# Antibody Fv variants against coenzyme PQQ synthesis D

The target is coenzyme PQQ synthesis D from Thermoanaerobacteraceae.

Target sequence: MAKKNNNFMLYVPIHSKKLMWEENDNIVKLLFRHDKIVERLVRLFIKRPKITTIELDEIGSTVWKLIDGKRTVYDIGIKLKEVYGDKAEPTYDRLNKYLRYLHQNGWIRWRIQ

Starting Fv (each chain numbered sequentially; only its residues are marked VH or VL): VH: QVQLVQSGAEVKKPGASVKVSCKGSGYTFTDYFMHWVRQAPGQRLEWIGEIQPSTGLTKYNQKFKGRVTLTVDISASTAYMELSSLRSEDTAVYYCARDIPKRDFSALDIWGQGTLVTVSS VL: DVVMTQSPLSLPVTPGEPASISCRSSQSLQDLDGYNYLNWYLQKPGQSPQLLIYGASNRFSGVPDRFSGSGSGTDFTLKISRVEAEDVGVYYCMQDWFEPDTFGQGTKVEIK

In silico complex, binder last:
């Protein structure tokens, strides 16, 4: 495919290479550094923890673990319906919003194909 | 002054192990990922793996999985690469290299001086 | 593994003349936002590699503006607008989109 596909359902998410994360008991925690070089210069006046964590909820953690650089958004939605049934509805509305949020924060990228 | 200083050259026999150190100075060690890259004589550069010092999380080139272990000692600002079951094909210069902390711009901005590991019988 | 192919492998140049090095990847290195995960390094004789270009076209701090990177997808180019004697060495492209990270064969630039 030479051109960008406008169908979001065919997008393939992949975790950002720089993102740190871990999993405990099927719950994903994203690990963020506060102390970038530029940010550290600003922080000379404000003390903050070196690492901030964000814990994803159960469904958000499942989505995160399904992001493998191979599954499309459509494939992830199918898997969510299989795992959660009606609890995942409206599946694609929620999934699309969540994935766009992850991308806007730089936590995932979109692979072509 | 940002520097990565590596341990000295090593001569090993087949089947042995080697542990190369890489001491960082002039920057906050835990703010940057550390990569290991090697260059065998007449060969292109080859990525070995990376380690995130703040978490200890690693990624390895599958070619070396099972033989390579990356570790850090944060208190000493030092990264280590251990390669086991050495073969003559492992003869190379081994580099540590620091990764830029930018989300969208991943590149190795500071390199160690290299450590020659020679494997011969 | 993604194969990175450089041409030429040897590039003799006259000082003051332009130089151009091609790098082709076996798979696209571009994401849907338009970012290209391609870096250029220079290894001067007897030295460790040094970063020149990241993200296909961004000059690293301190790199002279005679160096420029361009290209997208699978085809990338490093240009030196006016080669200087200090530019001799081996130039490598490297992709960091696919694991494992992989390098090109290198292009040896030397004064003729």

Every structure and binding outcome here comes from prediction, not measurement.

## 1. VH D99E, VL L32F and VL W97L

In the starting template, VH Asp99 forms a salt bridge with target Lys18. VL Leu32 contacts Lys4, Tyr11, Trp110 and Ile112 and pairs backbones with Trp110, while VL Trp97 lies against Ile14, Arg109 and Arg111. Predicted binding goes down with these changes, so the template stays.

The variant cannot be placed reliably on the target. Reshaped side chains may spoil the fit, but no single change can be blamed.

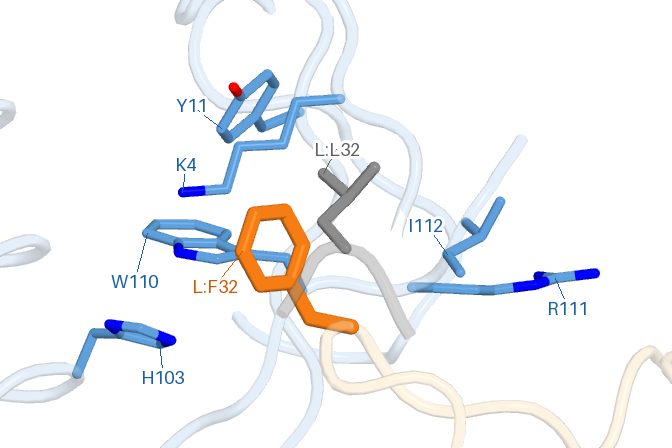
VL L32F (old side chain gray, new orange) is shown with target Lys4, Tyr11, His103, Trp110, Arg111 and Ile112 (blue). These views use one predicted model apiece and draw its polar contacts as dashes; the discussion ignores those that don't recur across predictions.

## 2. VH L57K

VH Leu57, in CDR-H2, only grazes target Trp21. Introducing L57K gives an improvement in predicted binding, and this variant becomes the template.

The lysine packs against Trp21, and VL Trp97 gains a backbone hydrogen bond to Arg111, although VH Phe33 leaves Lys18. A long, flexible side chain may reach the tryptophan more easily while keeping its charge solvated.

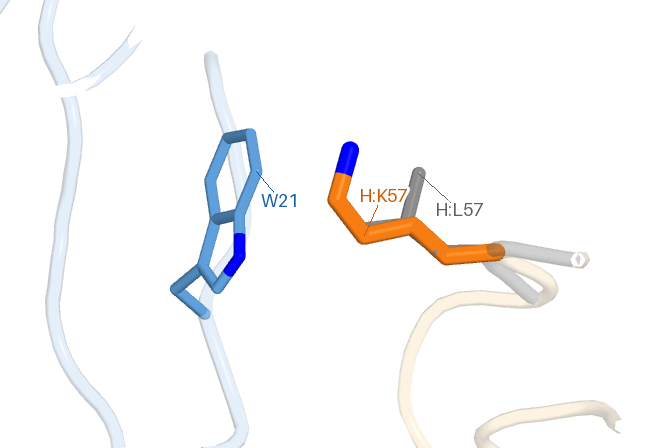
VH L57K is shown with target Trp21, the old binder laid onto the new pose.

## 3. VH T55S, VL D31S and VL D96I

VH Thr55 contacts target Glu22, VL Asp31 bridges to Arg109, and VL Asp96 meets Lys17 through packing and a backbone hydrogen bond. With the three changes in place, modelled binding falls, and the template is kept.

The pose shifts. VH Ser55 moves onto Met20, VL Ser31 only brushes Trp110 and Ile112, and VL Ile96 scarcely reaches Lys17. Removing two carboxylates from a basic surface is a plausible cause, though their effects are not separated.

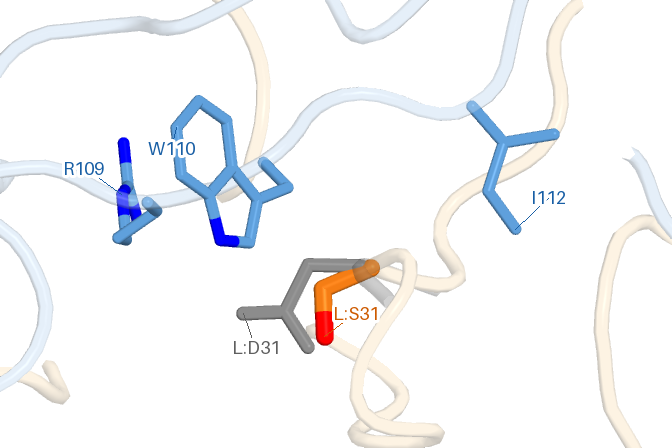
VL D31S is shown with target Arg109, Trp110 and Ile112.

## 4. VL Q30M

VL Gln30, in CDR-L1, makes marginal contact with target Ile112. Here Q30M keeps predicted binding about steady and is not adopted.

The methionine rests on Ala2, near the target's N terminus, where it probably buries too little surface to matter.

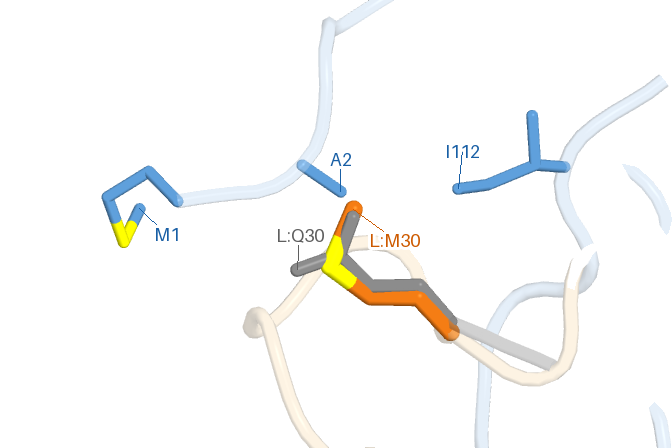
VL Q30M is shown with target Met1, Ala2 and Ile112.

## 5. VL Y35E

VL Tyr35, also in CDR-L1, lies against target Arg109. Once Y35E is introduced, the modelled interaction persists at similar strength, and the template stands.

Despite its complementary charge, the glutamate hardly reaches Arg109. New contacts from VH Asp104 to Ser16 and the Lys17 backbone may offset the lost aromatic packing.

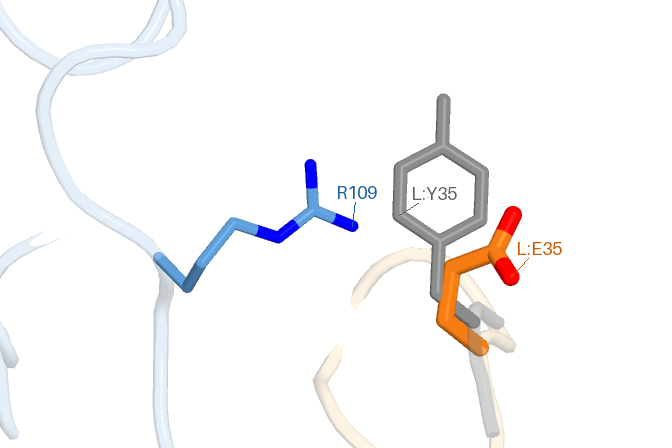
VL Y35E is shown with target Arg109.

## 6. VL D31T

VL Asp31 forms a salt bridge from CDR-L1 to target Arg109. The D31T variant's computed affinity declines sharply relative to the template, which is retained.

No dependable pose emerges. Losing the charge pair may contribute in this template, but the contacts do not explain so large a drop.

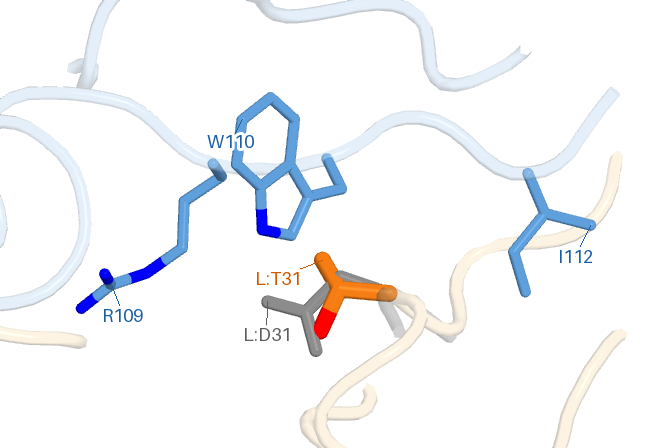
VL D31T is shown with target Arg109, Trp110 and Ile112.

## 7. VH Y32M, VL L32S and VL D33Q

VH Tyr32 skims target Met20. VL Leu32 sits against Tyr11, Trp110 and Ile112, while VL Asp33 hydrogen-bonds to His103 and bridges to Arg109. Predicted binding goes down steeply with this combination, which is set aside.

The variant's placement is uncertain. Serine probably cannot cover the hydrophobic patch as leucine does, and glutamine lacks aspartate's charge, but each change's share is unknown.

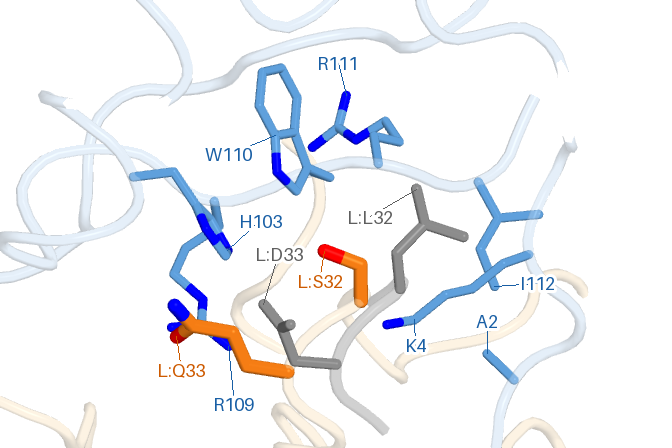
VL L32S and D33Q, laid onto the earlier pose, are shown with target Ala2, Lys4, His103, Arg109, Trp110, Arg111 and Ile112.

## 8. VH F33R

VH Phe33, in CDR-H1, rests on target Met20. Introducing F33R gives no clear shift in predicted binding, so the template is unchanged.

The arginine keeps the Met20 contact and hydrogen-bonds to the backbones of Lys17 and Leu19. However, Lys18 loses its salt bridge with VH Asp99 and its hydrogen bond with VH Ile100, so gains and losses may cancel.

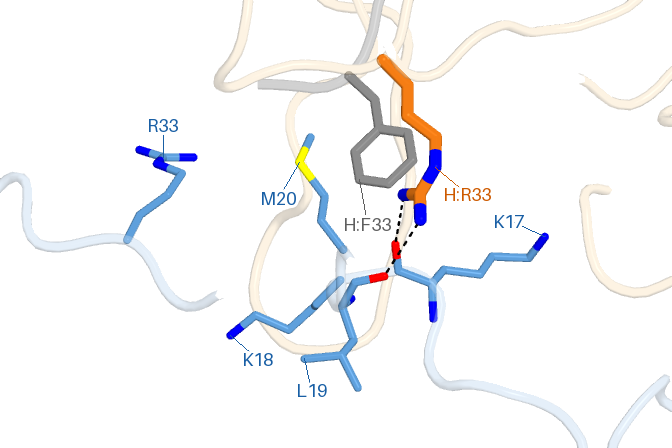
VH F33R is shown with target Lys17, Lys18, Leu19, Met20 and Arg33.

## 9. VH I100Y

VH Ile100, in CDR-H3, hydrogen-bonds through its backbone to target Lys18. With I100Y in place, modelled binding stays roughly level, and the change is not kept.

The tyrosine finds no stable contact, and the bridge from VL Asp31 to Arg109 disappears. New hydrogen bonds, from VH Lys57 to the Trp21 backbone and from VH Asp104 to Ser16, may compensate.

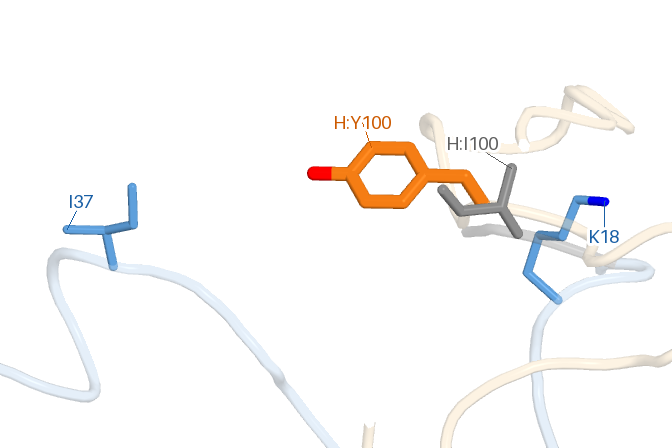
VH I100Y is shown with target Lys18 and Ile37.

## 10. VH Q52N, D99E and P101S

VH Gln52 contacts target Met20, VH Asp99 bridges to Lys18, and VH Pro101 lightly touches that lysine. Here the three changes lower predicted binding greatly, and the template remains.

No reliable pose is obtained. Lengthening the acid and removing proline's constraint could disturb CDR-H3 around Lys18. D99E also appears in variant 1, but is isolated in neither case.

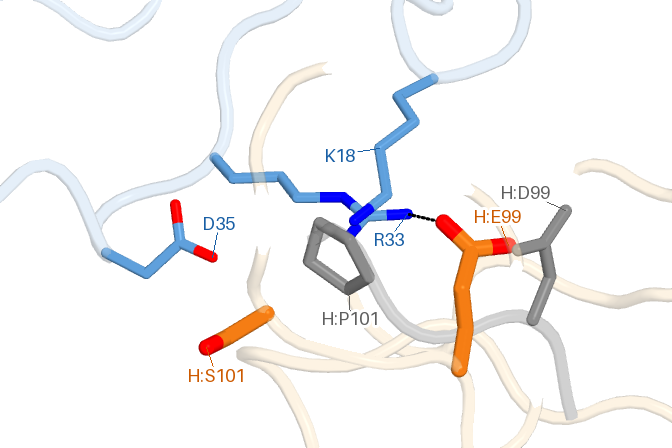
VH D99E and P101S are shown with target Lys18, Arg33 and Asp35.

## 11. VH R103G

VH Arg103, in CDR-H3, makes only glancing contact with target Lys18. Once R103G is introduced, the modelled interaction strengthens, giving a new template.

Glycine makes just as little contact, but neighboring VH Asp104 now packs against Ser16 and hydrogen-bonds to the Lys17 backbone. Removing a bulky cation may let the loop settle against this lysine-rich segment.

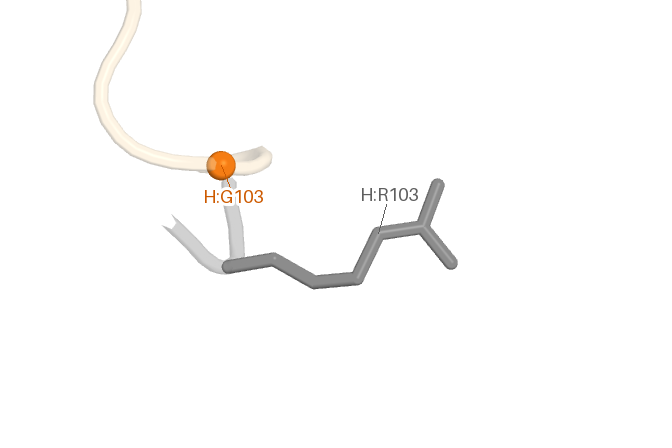
VH R103G is shown, with no target residue close enough to be drawn.

## 12. VL D96Y

In this template, VL Asp96 of CDR-L3 holds target Lys17 through both a salt bridge and a backbone hydrogen bond. The D96Y variant's computed affinity declines relative to the template, so aspartate stays.

Tyrosine preserves only the backbone bond, and VH Ile100 loses its hydrogen bond to Lys18. Together with variant 3, this suggests that a small acid suits the position better than a larger neutral residue.

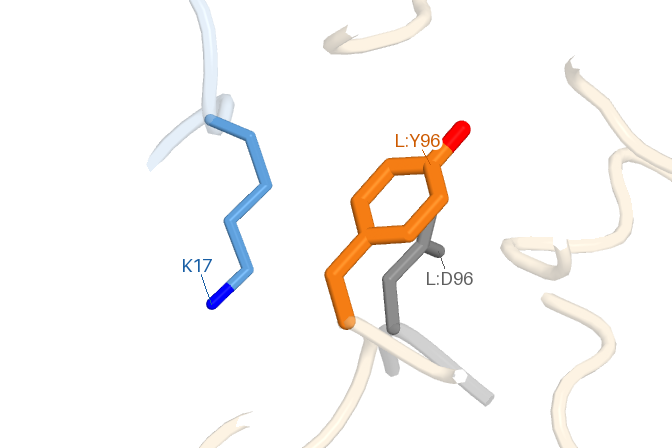
VL D96Y is shown with target Lys17.

## 13. VH F33D, VL D31V and VL W97I

VH Phe33 contacts target Lys18 and Met20, and VL Asp31 bridges to Arg109. VL Trp97 covers Ile14, Arg109, Trp110 and Arg111, with a backbone hydrogen bond to Arg111. Predicted binding goes up with these changes, and all three enter the template.

VH Asp33 forms a salt bridge with Arg33, VL Val31 packs against Arg109 and Trp110, and VL Ile97 retains contact with Ile14 and Arg111. The new charge pair and nonpolar packing may outweigh the bridges lost from VL Asp31 and VL Asp96. Valine's contrast with the similarly shaped threonine of variant 6 could reflect its hydrophobicity or the accompanying changes, so none earns sole credit.

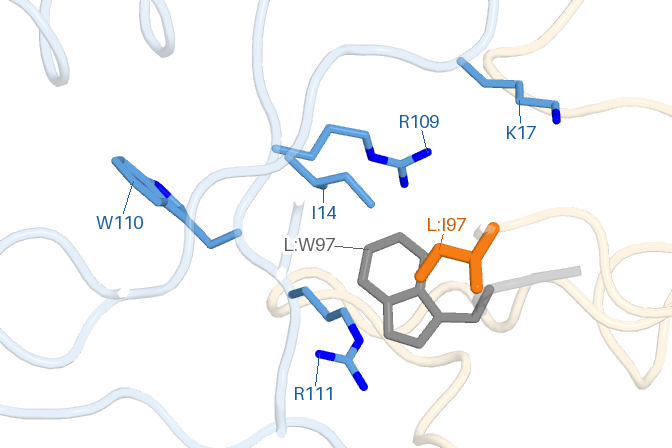
VL W97I is shown with target Ile14, Lys17, Arg109, Trp110 and Arg111.

## 14. VH T28P, G103L and F105L

VH Thr28 grazes target Arg40, VH Gly103 grazes Lys18, and the VH Phe105 backbone hydrogen-bonds to Lys18. Introducing these changes gives a large decline in predicted binding, and none is carried forward.

VH Pro28 has no stable contact, and VH Leu105 keeps the backbone bond. VH Leu103 pairs backbones with Lys18 and touches Leu19, but VH Asp104 loses contacts with Ser16 and Lys17. This mirrors variant 11 and suggests that bulk at VH position 103 displaces its neighbor, although the other changes may contribute.

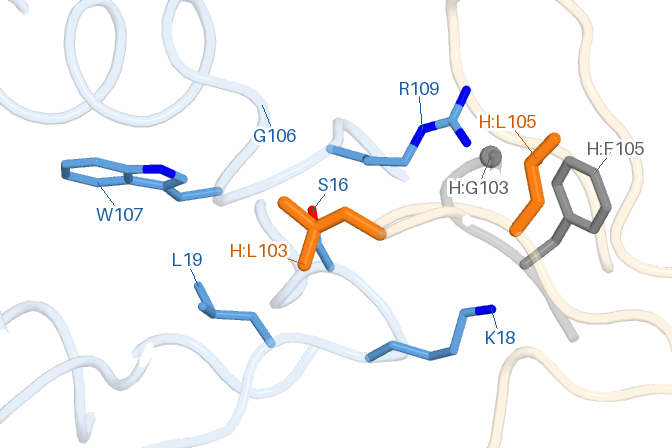
VH G103L and F105L are shown with target Ser16, Lys18, Leu19, Gly106, Trp107 and Arg109, the old binder laid onto the new pose.

## 15. VH S106V

VH Ser106, in CDR-H3, scarcely contacts target Lys17. With S106V in place, modelled binding rises, and the variant becomes the template.

Valine packs against Lys17, probably using its methyl groups to cover the aliphatic part of the lysine, which still pairs with VL Asp101.

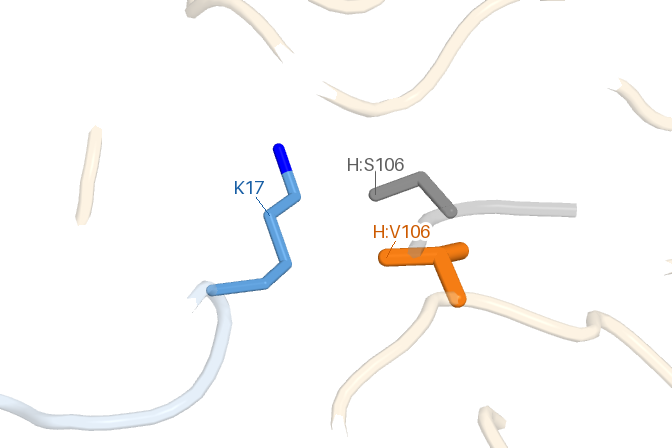
VH S106V is shown with target Lys17.

## The final design and what the predictions favor

Variant 15 is the best overall, with predicted binding far better than that of the starting Fv. It carries VH F33D, L57K, R103G and S106V, together with VL D31V and W97I.

Final sequence: VH: QVQLVQSGAEVKKPGASVKVSCKGSGYTFTDYDMHWVRQAPGQRLEWIGEIQPSTGKTKYNQKFKGRVTLTVDISASTAYMELSSLRSEDTAVYYCARDIPKGDFVALDIWGQGTLVTVSS VL: DVVMTQSPLSLPVTPGEPASISCRSSQSLQVLDGYNYLNWYLQKPGQSPQLLIYGASNRFSGVPDRFSGSGSGTDFTLKISRVEAEDVGVYYCMQDIFEPDTFGQGTKVEIK

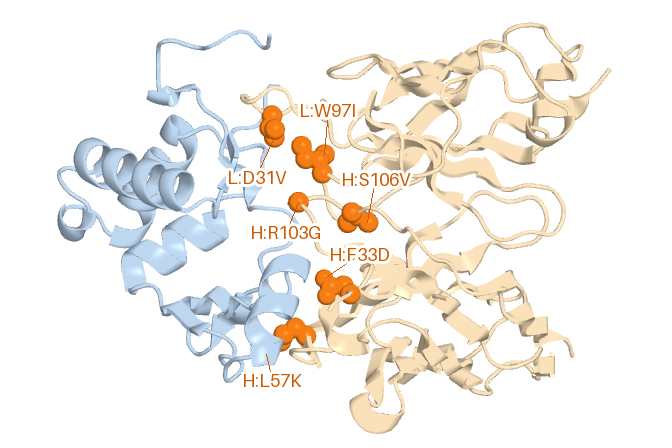
The final complex is shown with the target pale blue, the binder pale orange and side chains that differ from the start as orange spheres.

The predictions favor acids facing the target's basic residues. VH Asp31 pairs with Arg40, VH Asp33 with Arg33, VH Asp99 with Lys18, VH Asp104 with Arg109, and VL Asp101 with Lys17. Around the Ser16–Lys18 loop, they also favor glycine at VH 103, a compact nonpolar residue at VH 106 and aspartate at VL 96. At VH 57 they favor lysine, which in the final model bridges to Glu22 and contacts Met20 and Leu31.

Nonpolar side chains are favored along the target's Arg109–Ile112 stretch and nearby Tyr11 and Ile14, a surface covered by VL Val31, VL Leu32, VL Ile97 and VL Phe98.

Single changes argue against tyrosine at VL 96 and, in the template tested, threonine at VL 31. Combined changes suggest, less firmly, avoiding leucine at VH 103, a longer acid at VH 99 and replacement of VL Leu32. An added contact does not by itself improve predicted binding, particularly when it disturbs the existing hold on Lys17 and Lys18.